# Reshaping an antibody against a cytochrome c oxidase subunit

The surface this binder covered was mostly helical and strongly charged. One stretch was rich in basic side chains, with a tyrosine and small nonpolar patches between them, and a neighbouring stretch carried acids. The target was a eukaryotic cytochrome c oxidase subunit, and the binder was an antibody Fv. The structures and the effects on binding described here all came from a computer model, and none was measured in a laboratory.

Target sequence: CIFFIQLETAPADFRFPTTNQTRHCFTRYIEYHRCVAAKGEGAPECDKFARYYRALCPGEWIDRWNEQRENGTFPGPL

Starting binder, heavy and light chains: VH: EVQLQQSGTVLARPGASVKMSCKASGYTFTEEIWHWVKQRPGQGLEWIGTIAPEDGFASYNQKFKGKAKLTAVTSASTAYMEVSSLTNEDSAVYYCTRTDDTENLILEYWGQGTSVTVSS VL: DVLMTQTPLSLPVSLGDQASISCRSSQSYLHTKGHKYYEWYLQKPGQSPKLLIYKGSVLASGVPDRFSGSGSGTDFTLKISRVEAEDLGVYYCFQRYGEATFGGGTKLEIK

Modelled complex:
């Protein structure tokens, strides 16, 4: 489950001032959820994306993005 | 049991660079993700950064960006950290850490530490 | 940046006492329970730090049940119901809700 994703601007967060760290974390989060949508929940080939974003993203971002997905306000291509 | 074996004590001069290593053994991790922590003598702990080598990416504490460089060789189960432009403030013990449970935590297993002393 | 303020800096106790260590985060966390991103570590003299508590309240493997963690929002507490000699050392709180940050440490020592 590998997708080429054209990122729109990730939410600004001055706690991580480099856009490369923010963009990378956001990309891995998106890749996980697109993989699950394509392959189904529990597909083992999706697990590495989850491990990456969990290790690299602040918990605040993950919780915010999960809430935004549930509410239909997520700012990325999901 | 997981063992994180770190390279030995370094004595260095101001302005030099040091590269230290951390090798994992005794456990098969599902993913390769490494963290590094600094502790100055008699002081607390500071997170330096995290590297995901198969992903080719490292995330740094802003304080250490440009000071520390993280790399790894997955086939050797070894992570490296280079600290450049050494000053007395870089004298510290440096720990590597790993986890096999990124869902719940990041600093599960700790190496024994590498002591770096910077003196003229 | 998230600041983690630990109190007290030094906690002298007699063996058998209760001990309580507090950690306060500068970042408020209103949309989820922030406890899942908080951990406690003990560093005994001459040793590497060791995980005691993760997810705010879950004991790591091998940690005795006289240890407990609690808290919500910005305020977190580690308690020891009856201090033993093996509990002496420096305790650090740690959060990864924002950028990963340790508290300043609390030294638990004998009076």
């Amino acid at each position: 489950c590998i997708f080429f994703i054209q990122l729109e601007t990730a939410p600004a967060d001055f706690r991580f001032p480099t856009t490369n760290q923010t963009r990378h974390c956001f990309t891995r989060y998106i890749e996980y959820h697109r993989c699950v949508a394509a392959k189904g929940e529990g597909a083992p080939e999706c697990d590495k994306f989850a491990r990456y974003y969990r290790a690299l993203c602040p918990g605040e971002w993950i919780d915010r993005w999960n809430e935004q997905r549930e509410n239909g306000t997520f700012p990325g291509p999901l | 049991e997981v063992q994180l074996q770190q390279s030995g004590t370094v004595l260095a001069r101001p302005g030099a660079s040091v590269k230290m290593s951390c090798k994992a053994s005794g456990y098969t991790f599902t993913e390769e993700i490494w963290h590094w922590v600094k502790q100055r003598p008699g002081q607390g702990l500071e997170w330096i950064g995290t590297i995901a080598p198969e992903d080719g990416f490292a995330s740094y504490n802003q304080k250490f960006k440009g000071k520390a460089k993280l790399t790894a060789v997955t086939s050797a189960s070894t992570a490296y950290m280079e600290v450049s432009s050494l000053t007395n403030e870089d004298s510290a013990v440096y720990y590597c850490t790993r986890t096999d449970d990124t869902e719940n935590l990041i600093l599960e297993y700790w190496g024994q530490g590498t002591s770096v002393t910077v003196s003229s | 940046d998230v600041l983690m303020t630990q109190t007290p800096l030094s906690l002298p106790v007699s063996l058998g006492d209760q001990a309580s260590i507090s950690c306060r985060s500068s970042q408020s966390y209103l949309h989820t329970k922030g406890h899942k991103y908080y951990e406690w570590y003990l560093q005994k003299p001459g040793q590497s730090p060791k995980l005691l508590i993760y997810k705010g309240s879950v004991l790591a493997s091998g940690v005795p049940d006289r240890f407990s963690g609690s808290g919500s929002g910005t305020d977190f507490t580690l308690k020891i119901s009856r201090v033993e000699a093996e509990d002496l050392g420096v305790y650090y709180c740690f959060q990864r809700y924002g950028e990963a940050t340790f508290g300043g440490g609390t030294k638990l020592e004998i009076k």

Prefixes H: and L: mark the binder's heavy and light chains, numbered sequentially along each chain; residues without a prefix belong to the target. At the start, the heavy chain lay over Asn20, Gln21, His24 and Arg28 and over the stretch from Arg51 to Leu56. The light chain met Gly59, Glu60 and Asp63. Each trial below was compared with the baseline, the best design so far.

## Trial 1: H:Phe57 to Leu

H:Phe57 sat in the second heavy-chain loop, its ring packed against Asn20, Gln21 and His24. This trial made a single swap, to leucine.

In silico, H:Phe57 to Leu should lower affinity for the target, so the baseline stayed. The leucine packed only on His24. H:Ile33 gained packing on Tyr52, but H:Asp55 lost its own there. The likely reason is that leucine, smaller and not aromatic, covered less of the polar helix.

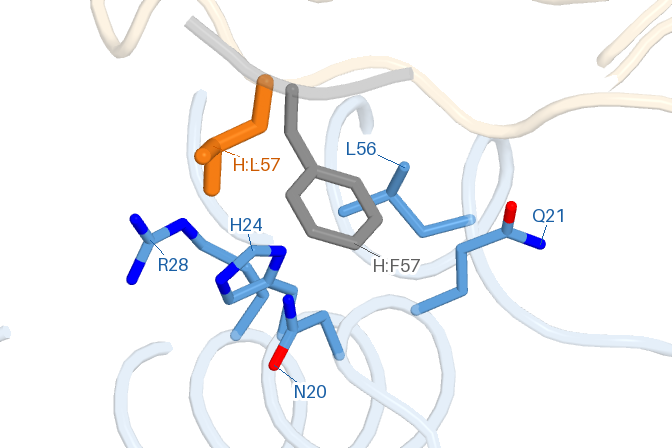
Close-up of H:Phe57 to Leu near target Asn20, Gln21, His24, Arg28 and Leu56, with the old side chain gray, the new one orange and the target's residues blue. In every panel, a dashed line is a polar contact in that particular model; the text follows the consensus of the predictions, so the two can differ.

## Trial 2: H:Thr102 to Trp, H:Glu103 to Arg, L:Tyr37 to Lys

In the third heavy-chain loop, H:Thr102 packed on Ala55 and H:Glu103 on Arg54. In the first light-chain loop, L:Tyr37 packed on Gly59 and Asp63 and hydrogen-bonded to Asp63.

Against the target, the triple variant was predicted to perform worse than the baseline, which was kept. H:Trp102 moved to Asp47, Ala50 and Arg51, and H:Arg103 formed a salt bridge with Asp47. L:Lys37 hardly met Asp63 despite its opposite charge. The new contacts perhaps did not repay those lost, though the trial cannot say which swap did the harm.

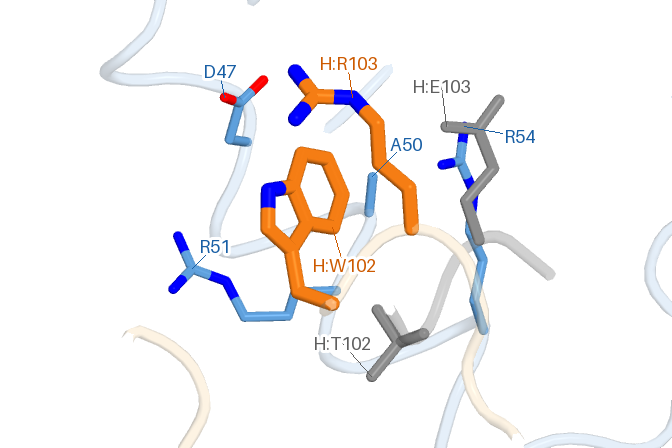
Close-up of H:Thr102 to Trp and H:Glu103 to Arg near target Asp47, Ala50, Arg51 and Arg54, with the old binder laid onto the new pose.

## Trial 3: H:Asp55 to Leu, H:Phe57 to Ser, L:Glu99 to Met

H:Asp55, in the second heavy-chain loop, hydrogen-bonded to His24, formed a salt bridge with Arg28 and packed on Tyr52. H:Phe57 packed on Asn20, Gln21 and His24. L:Glu99, in the third light-chain loop, only grazed Arg15 and Phe16.

The triple variant showed reduced predicted binding to the target, and the baseline did not change. H:Leu55 still packed on Arg28 and Tyr52, but without the polar bonds. H:Ser57 kept only His24, while L:Met99 packed on Phe16. Losing a negative charge beside Arg28 probably hurt, although the swaps were not tested apart.

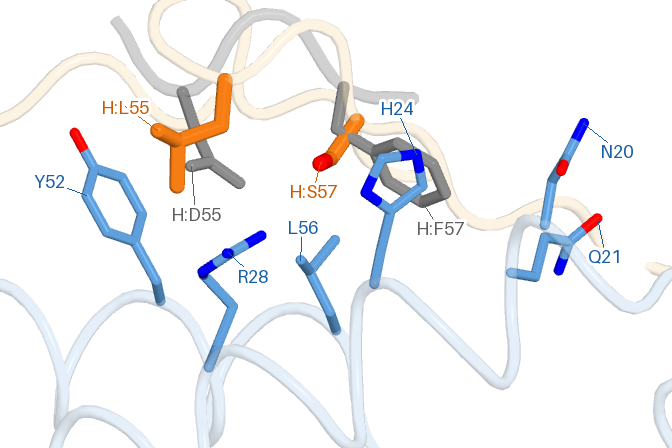
Close-up of H:Asp55 to Leu and H:Phe57 to Ser near target Asn20, Gln21, His24, Arg28, Tyr52 and Leu56.

## Trial 4: H:Phe57 to Ser, H:Glu103 to Leu, L:Arg96 to Lys

H:Phe57 and H:Glu103 began with the contacts already described. L:Arg96, in the third light-chain loop, shared a backbone-to-backbone hydrogen bond with Gly59.

For this variant, the predicted binding affinity declined, leaving the baseline in place. H:Ser57 hydrogen-bonded to His24 and packed on His24 and Leu56, and H:Leu103 found no lasting partner. L:Lys96 kept the Gly59 bond, and its side chain added hydrogen bonds to the backbone of Ala55 and Cys57. Those additions were evidently not enough; the loss of the large aromatic ring may be part of the reason.

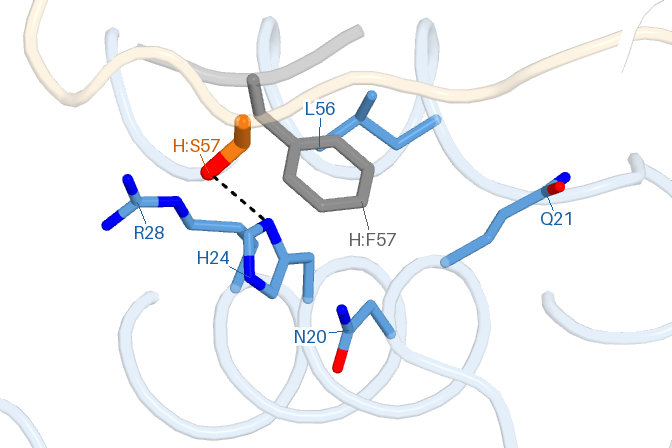
Close-up of H:Phe57 to Ser near target Asn20, Gln21, His24, Arg28 and Leu56.

## Trial 5: H:Glu32 to Tyr

H:Glu32, in the first heavy-chain loop, made no steady contact with the target before this lone swap.

In silico, H:Glu32 to Tyr should not appreciably alter affinity for the target, and the baseline was retained. The modelled pose shifted. H:Tyr32 packed on Arg51, and the backbones of H:Thr30 and H:Glu31 hydrogen-bonded to Tyr52 and Arg51. Meanwhile, H:Glu31 lost its packing on Arg51 and H:Asp55 its packing on Tyr52. Gains and losses may simply have balanced.

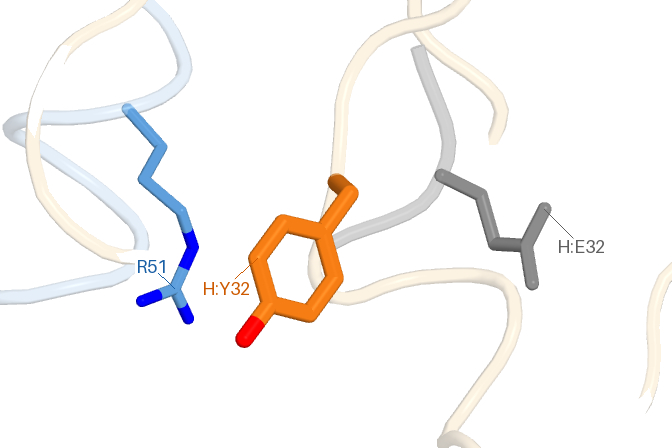
Close-up of H:Glu32 to Tyr near target Arg51.

## Trial 6: H:Glu31 to Asp, H:Ile33 to Pro, L:Tyr29 to Leu

H:Glu31 packed on Arg51 and formed a salt bridge with it, while H:Ile33 packed on Ala55. Both lay in the first heavy-chain loop. L:Tyr29, in the first light-chain loop, had no steady target contact.

Against the target, the triple variant was predicted to perform about on par with the baseline, which stood. H:Asp31 kept the salt bridge, H:Pro33 packed on Arg51, Tyr52 and Ala55, and L:Leu29 still touched nothing steadily. H:Glu32 also paired with Arg51. Aspartate's retained negative charge probably helped preserve the pairing with this basic patch.

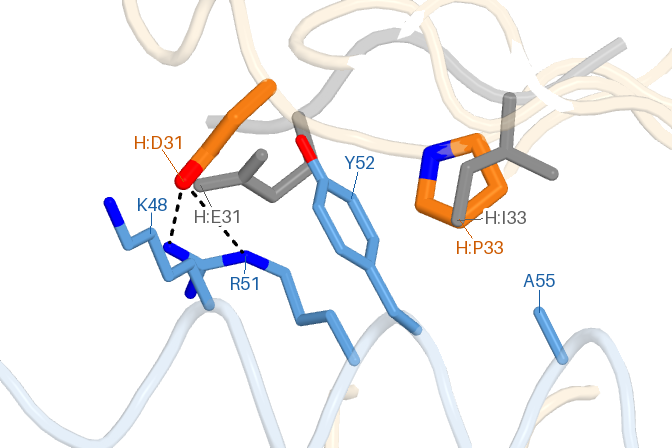
Close-up of H:Glu31 to Asp and H:Ile33 to Pro near target Lys48, Arg51, Tyr52 and Ala55.

## Trial 7: H:Ile33 to Phe, H:Glu103 to Asp, L:Tyr29 to His

H:Ile33 packed on Ala55 and H:Glu103 on Arg54; L:Tyr29 stood clear of the target.

The triple variant showed reduced binding in the model, so none of its swaps was carried forward. H:Phe33 packed on Arg51, Tyr52 and Ala55, but H:Asp103 only brushed Arg54, and L:His29 remained without a steady contact. The side chain of L:Arg96 gained a hydrogen bond to the backbone of Arg54. These contacts do not clearly explain the decline.

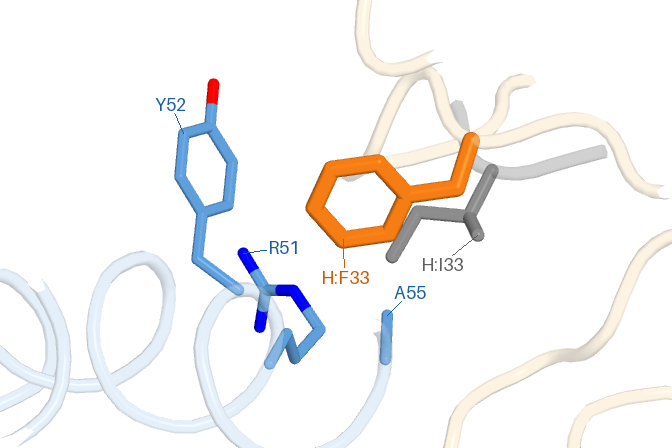
Close-up of H:Ile33 to Phe near target Arg51, Tyr52 and Ala55.

## Trial 8: H:Ser59 to Thr, L:Tyr97 to Lys, L:Gly98 to Ala

H:Ser59, in the second heavy-chain loop, hydrogen-bonded to Gln21. In the third light-chain loop, L:Tyr97 packed on Gly59 and Glu60 and made backbone-to-backbone hydrogen bonds with both. Its neighbour L:Gly98 lay at the edge of Arg15 and Pro58.

For this variant, the predicted binding affinity held roughly steady, and the baseline was unchanged. H:Thr59 kept the bond to Gln21 and also packed on Gln21 and Leu56. L:Lys97 kept both backbone bonds and packed on Glu60, whose opposite charge may have suited it. L:Ala98 made only slight contact with Pro58 and Glu60.

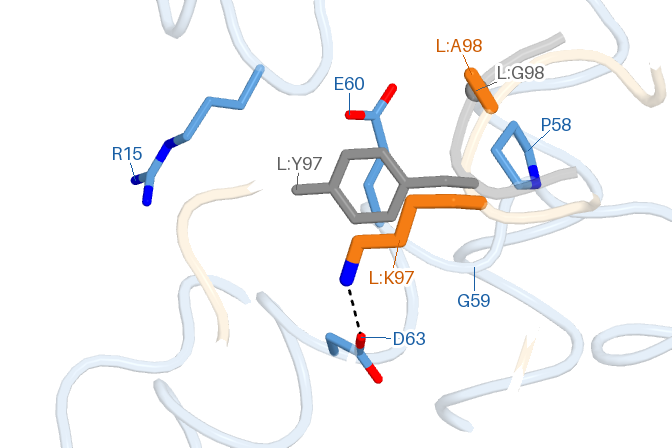
Close-up of L:Tyr97 to Lys and L:Gly98 to Ala near target Arg15, Pro58, Gly59, Glu60 and Asp63.

## Trial 9: H:Ser59 to Asp, L:Gly98 to Ser, L:Glu99 to Arg

H:Ser59 again started with its hydrogen bond to Gln21, while L:Gly98 and L:Glu99 made only marginal contacts around Arg15.

In silico, the three swaps together should lower affinity for the target, and the baseline persisted. H:Asp59 packed on Gln21 without the hydrogen bond. L:Ser98 skimmed Pro58, and L:Arg99 had no steady contact. The missing bond to Gln21 is a plausible cause, but not an isolated one.

## Trial 10: H:Leu105 to Pro

H:Leu105, in the third heavy-chain loop, had no steady contact with the target before this single swap.

Against the target, the H:Leu105 to Pro variant was predicted to perform better than the baseline, and so became the new one. H:Pro105 packed on Arg54 and Ala55, H:Ile33 reached Arg51, and H:Glu31 exchanged packing on Arg51 for packing on Tyr52. The likely reason is the added nonpolar contact from a residue that had been idle.

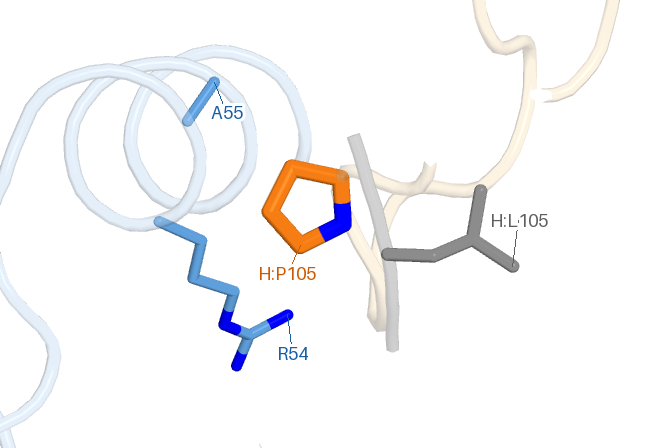
Close-up of H:Leu105 to Pro near target Arg54 and Ala55, with the old binder laid onto the new pose.

## Trial 11: H:Glu103 to Thr, L:His31 to Asp, L:Lys33 to Tyr

With H:Pro105 in place, H:Glu103 only just met Arg54. In the first light-chain loop, L:His31 touched nothing steadily and L:Lys33 barely reached Asp63.

The triple variant showed strongly reduced predicted binding, and the baseline held. H:Thr103 remained marginal and L:Tyr33 packed on Asp63, but L:Asp31 brought a negative charge close to the negative Asp63. Repulsion between them is the likeliest reason, though the swaps came together.

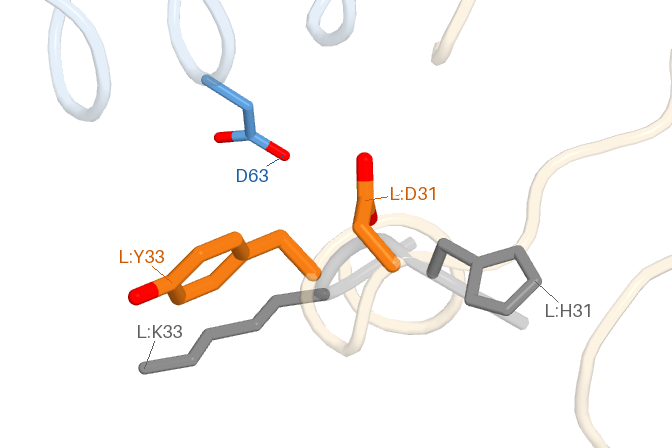
Close-up of L:Lys33 to Tyr and L:His31 to Asp near target Asp63.

## Trial 12: H:Thr50 to Glu, H:Asp55 to Phe, H:Glu103 to Tyr

H:Thr50, in the second heavy-chain loop, packed on Leu56. H:Asp55 held its hydrogen bond to His24 and salt bridge with Arg28, and H:Glu103 lightly touched Arg54.

For this variant, the predicted binding affinity declined sharply; the baseline was left alone. The model gave no placement reliable enough to read new contacts from. Replacing the acid that faced Arg28 with an uncharged ring may have contributed.

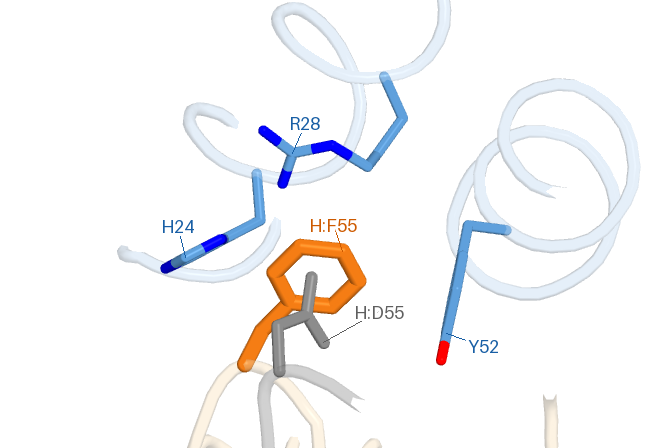
Close-up of H:Asp55 to Phe near target His24, Arg28 and Tyr52.

## Trial 13: H:Ser59 to Val, L:Arg96 to Ser, L:Tyr97 to Gly

H:Ser59 hydrogen-bonded to Gln21. L:Arg96 and L:Tyr97 made their backbone bonds to Gly59 and Glu60, and the tyrosine also packed on both.

In silico, this combination should lower affinity for the target by a wide margin, so the baseline remained. H:Val59 packed on Gln21 and Leu56 but lost the hydrogen bond. The light-chain backbone bonds survived, yet L:Gly97 had no side chain with which to pack. That lost packing may explain part of the fall.

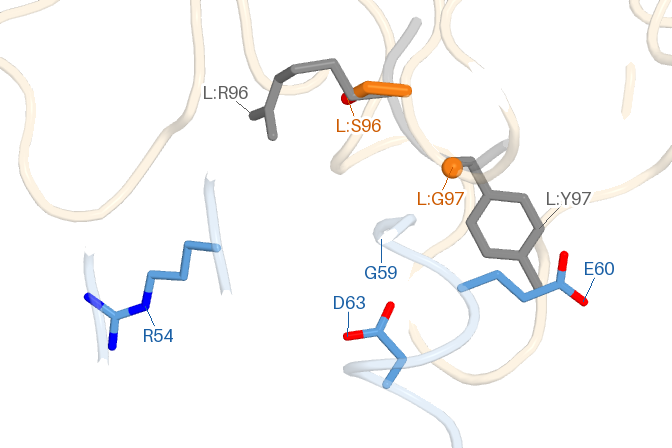
Close-up of L:Tyr97 to Gly and L:Arg96 to Ser near target Arg54, Gly59, Glu60 and Asp63.

## Trial 14: H:Thr30 to Phe, H:Glu54 to Arg, L:Arg96 to Leu

H:Thr30, in the first heavy-chain loop, lacked a steady contact. H:Glu54, in the second, packed on Tyr52, and L:Arg96 kept its backbone bond with Gly59.

Against the target, the triple variant was predicted to perform far worse than the baseline, which was not replaced. Again, no trustworthy placement emerged, so the new contacts are unknown. H:Arg54 would have put a positive charge near a basic surface, a possible but unisolated cause.

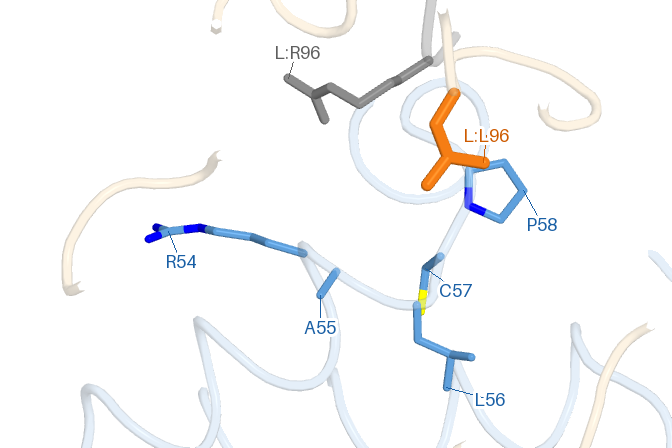
Close-up of L:Arg96 to Leu near target Arg54, Ala55, Leu56, Cys57 and Pro58.

## Trial 15: H:Thr50 to Tyr

H:Thr50 packed on Leu56, and it alone was changed.

The H:Thr50 to Tyr variant showed reduced predicted binding to the target, and the baseline carried on. H:Tyr50 packed on Leu56, and its side chain hydrogen-bonded to that residue's backbone. H:Glu31 and H:Glu32 formed salt bridges with Arg51. However, H:Ile33, H:Ala52 and H:Phe57 lost packing on Arg51, Tyr52 and Leu56 respectively. The larger side chain probably disturbed its neighbours.

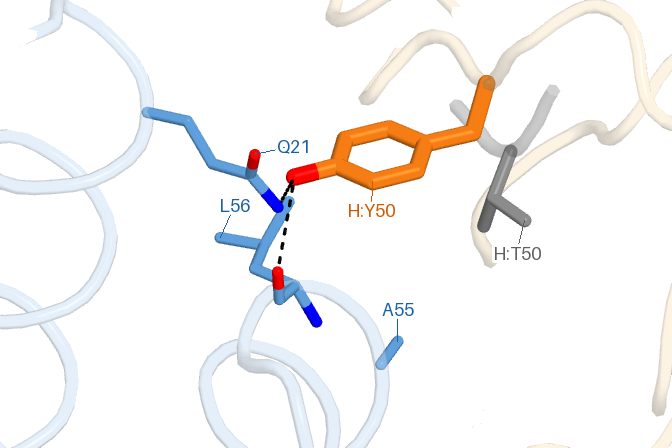
Close-up of H:Thr50 to Tyr near target Gln21, Ala55 and Leu56.

## Trial 16: L:Arg96 to His

L:Arg96 shared its backbone-to-backbone bond with Gly59, and no other swap was made.

For the L:Arg96 to His variant, the predicted binding affinity declined, and the baseline kept its arginine. L:His96 made the same backbone bond, so the listed contacts do not explain the loss.

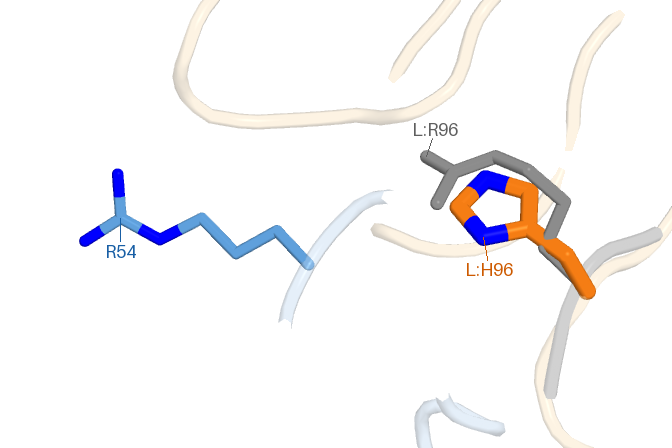
Close-up of L:Arg96 to His near target Arg54.

## Trial 17: L:Tyr97 to Phe

L:Tyr97 packed on Gly59 and Glu60 and bonded to both through its backbone. This swap removed only the hydroxyl group.

In silico, L:Tyr97 to Phe should leave affinity for the target about where it was, and the baseline kept its tyrosine. Every listed contact persisted, which suggests that the hydroxyl contributed little.

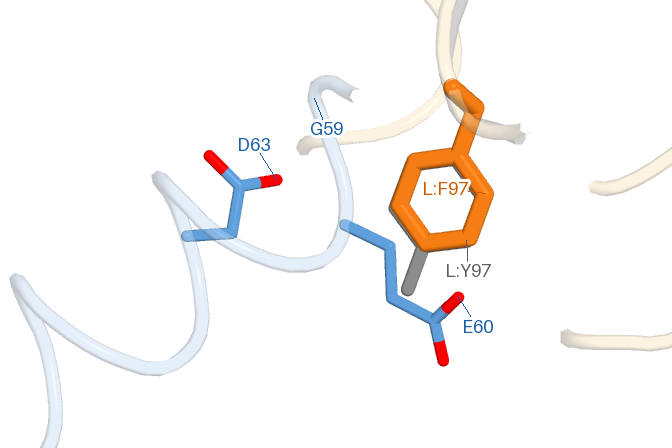
Close-up of L:Tyr97 to Phe near target Gly59, Glu60 and Asp63.

## Trial 18: H:Glu31 to Asp, H:Ala52 to Leu, H:Pro53 to Thr

H:Glu31 packed on Lys48 and Tyr52, and its backbone hydrogen-bonded to Arg51. In the second heavy-chain loop, H:Ala52 packed on Tyr52 and Leu56, while H:Pro53 had no steady contact.

Against the target, the triple variant was predicted to perform better than the baseline, and all three swaps were adopted. H:Asp31 kept its earlier contacts and added a hydrogen bond to Tyr52. H:Leu52 packed on the same two residues as alanine had, and H:Thr53 stayed without a steady contact. H:Glu54 gained a salt bridge with Arg28, though H:Phe57 lost its packing on Leu56. Leucine's larger nonpolar surface may have helped, but the three swaps cannot be ranked.

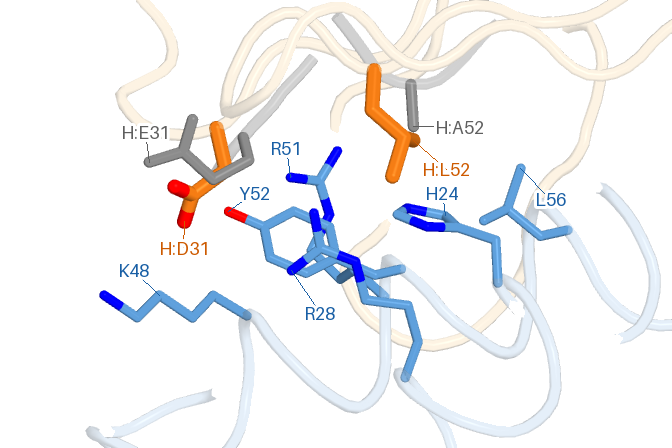
Close-up of H:Glu31 to Asp and H:Ala52 to Leu near target His24, Arg28, Lys48, Arg51, Tyr52 and Leu56.

## The final design

The best design carried H:Leu105 to Pro, H:Glu31 to Asp, H:Ala52 to Leu and H:Pro53 to Thr. It was predicted to bind far better than the starting design, with moderate confidence in its modelled interface.

Final binder, heavy and light chains: VH: EVQLQQSGTVLARPGASVKMSCKASGYTFTDEIWHWVKQRPGQGLEWIGTILTEDGFASYNQKFKGKAKLTAVTSASTAYMEVSSLTNEDSAVYYCTRTDDTENPILEYWGQGTSVTVSS VL: DVLMTQTPLSLPVSLGDQASISCRSSQSYLHTKGHKYYEWYLQKPGQSPKLLIYKGSVLASGVPDRFSGSGSGTDFTLKISRVEAEDLGVYYCFQRYGEATFGGGTKLEIK

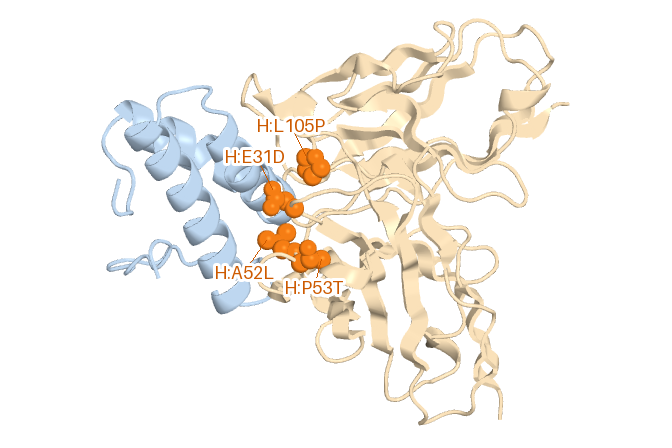
The whole final complex, with the target pale blue, the binder pale orange and the side chains that differ from the start shown as orange spheres.

## What this target wants from a binder

The predictions favored acids facing the basic stretch. H:Asp31, H:Glu54 and H:Asp55 served Arg51, Tyr52, Arg28 and His24 in the final model. Aspartate at H:31 appeared in one trial that held level and one that improved. Uncharged replacements at H:55 and a basic one at H:54 appeared only in losing combinations, so avoiding them is sensible but not proven.

Position H:57 favored a large aromatic ring over Asn20, Gln21 and His24: leucine lost on its own, and serine lost in company. Position H:59 favored a small hydroxyl side chain that could bond to Gln21. Threonine was tolerated, whereas aspartate and valine featured in losing sets.

Around Tyr52, Ala55 and Leu56, the predictions favored nonpolar contact that fitted its surroundings. Proline at H:105 had the clearest support because it was tested alone. Leucine at H:52 was promising but untested by itself. Bulk was not welcome everywhere, since tyrosine at H:50 lost alone.

On the light chain, L:Tyr37 met Gly59 and Asp63, and lysine there belonged to a losing set. L:97 accepted phenylalanine, and lysine in company, but glycine came with a large predicted loss. L:Arg96 was best kept: histidine lost alone, for reasons the contacts do not show. Finally, extra negative charge near Asp63 is best avoided, though that warning rests on a combined trial.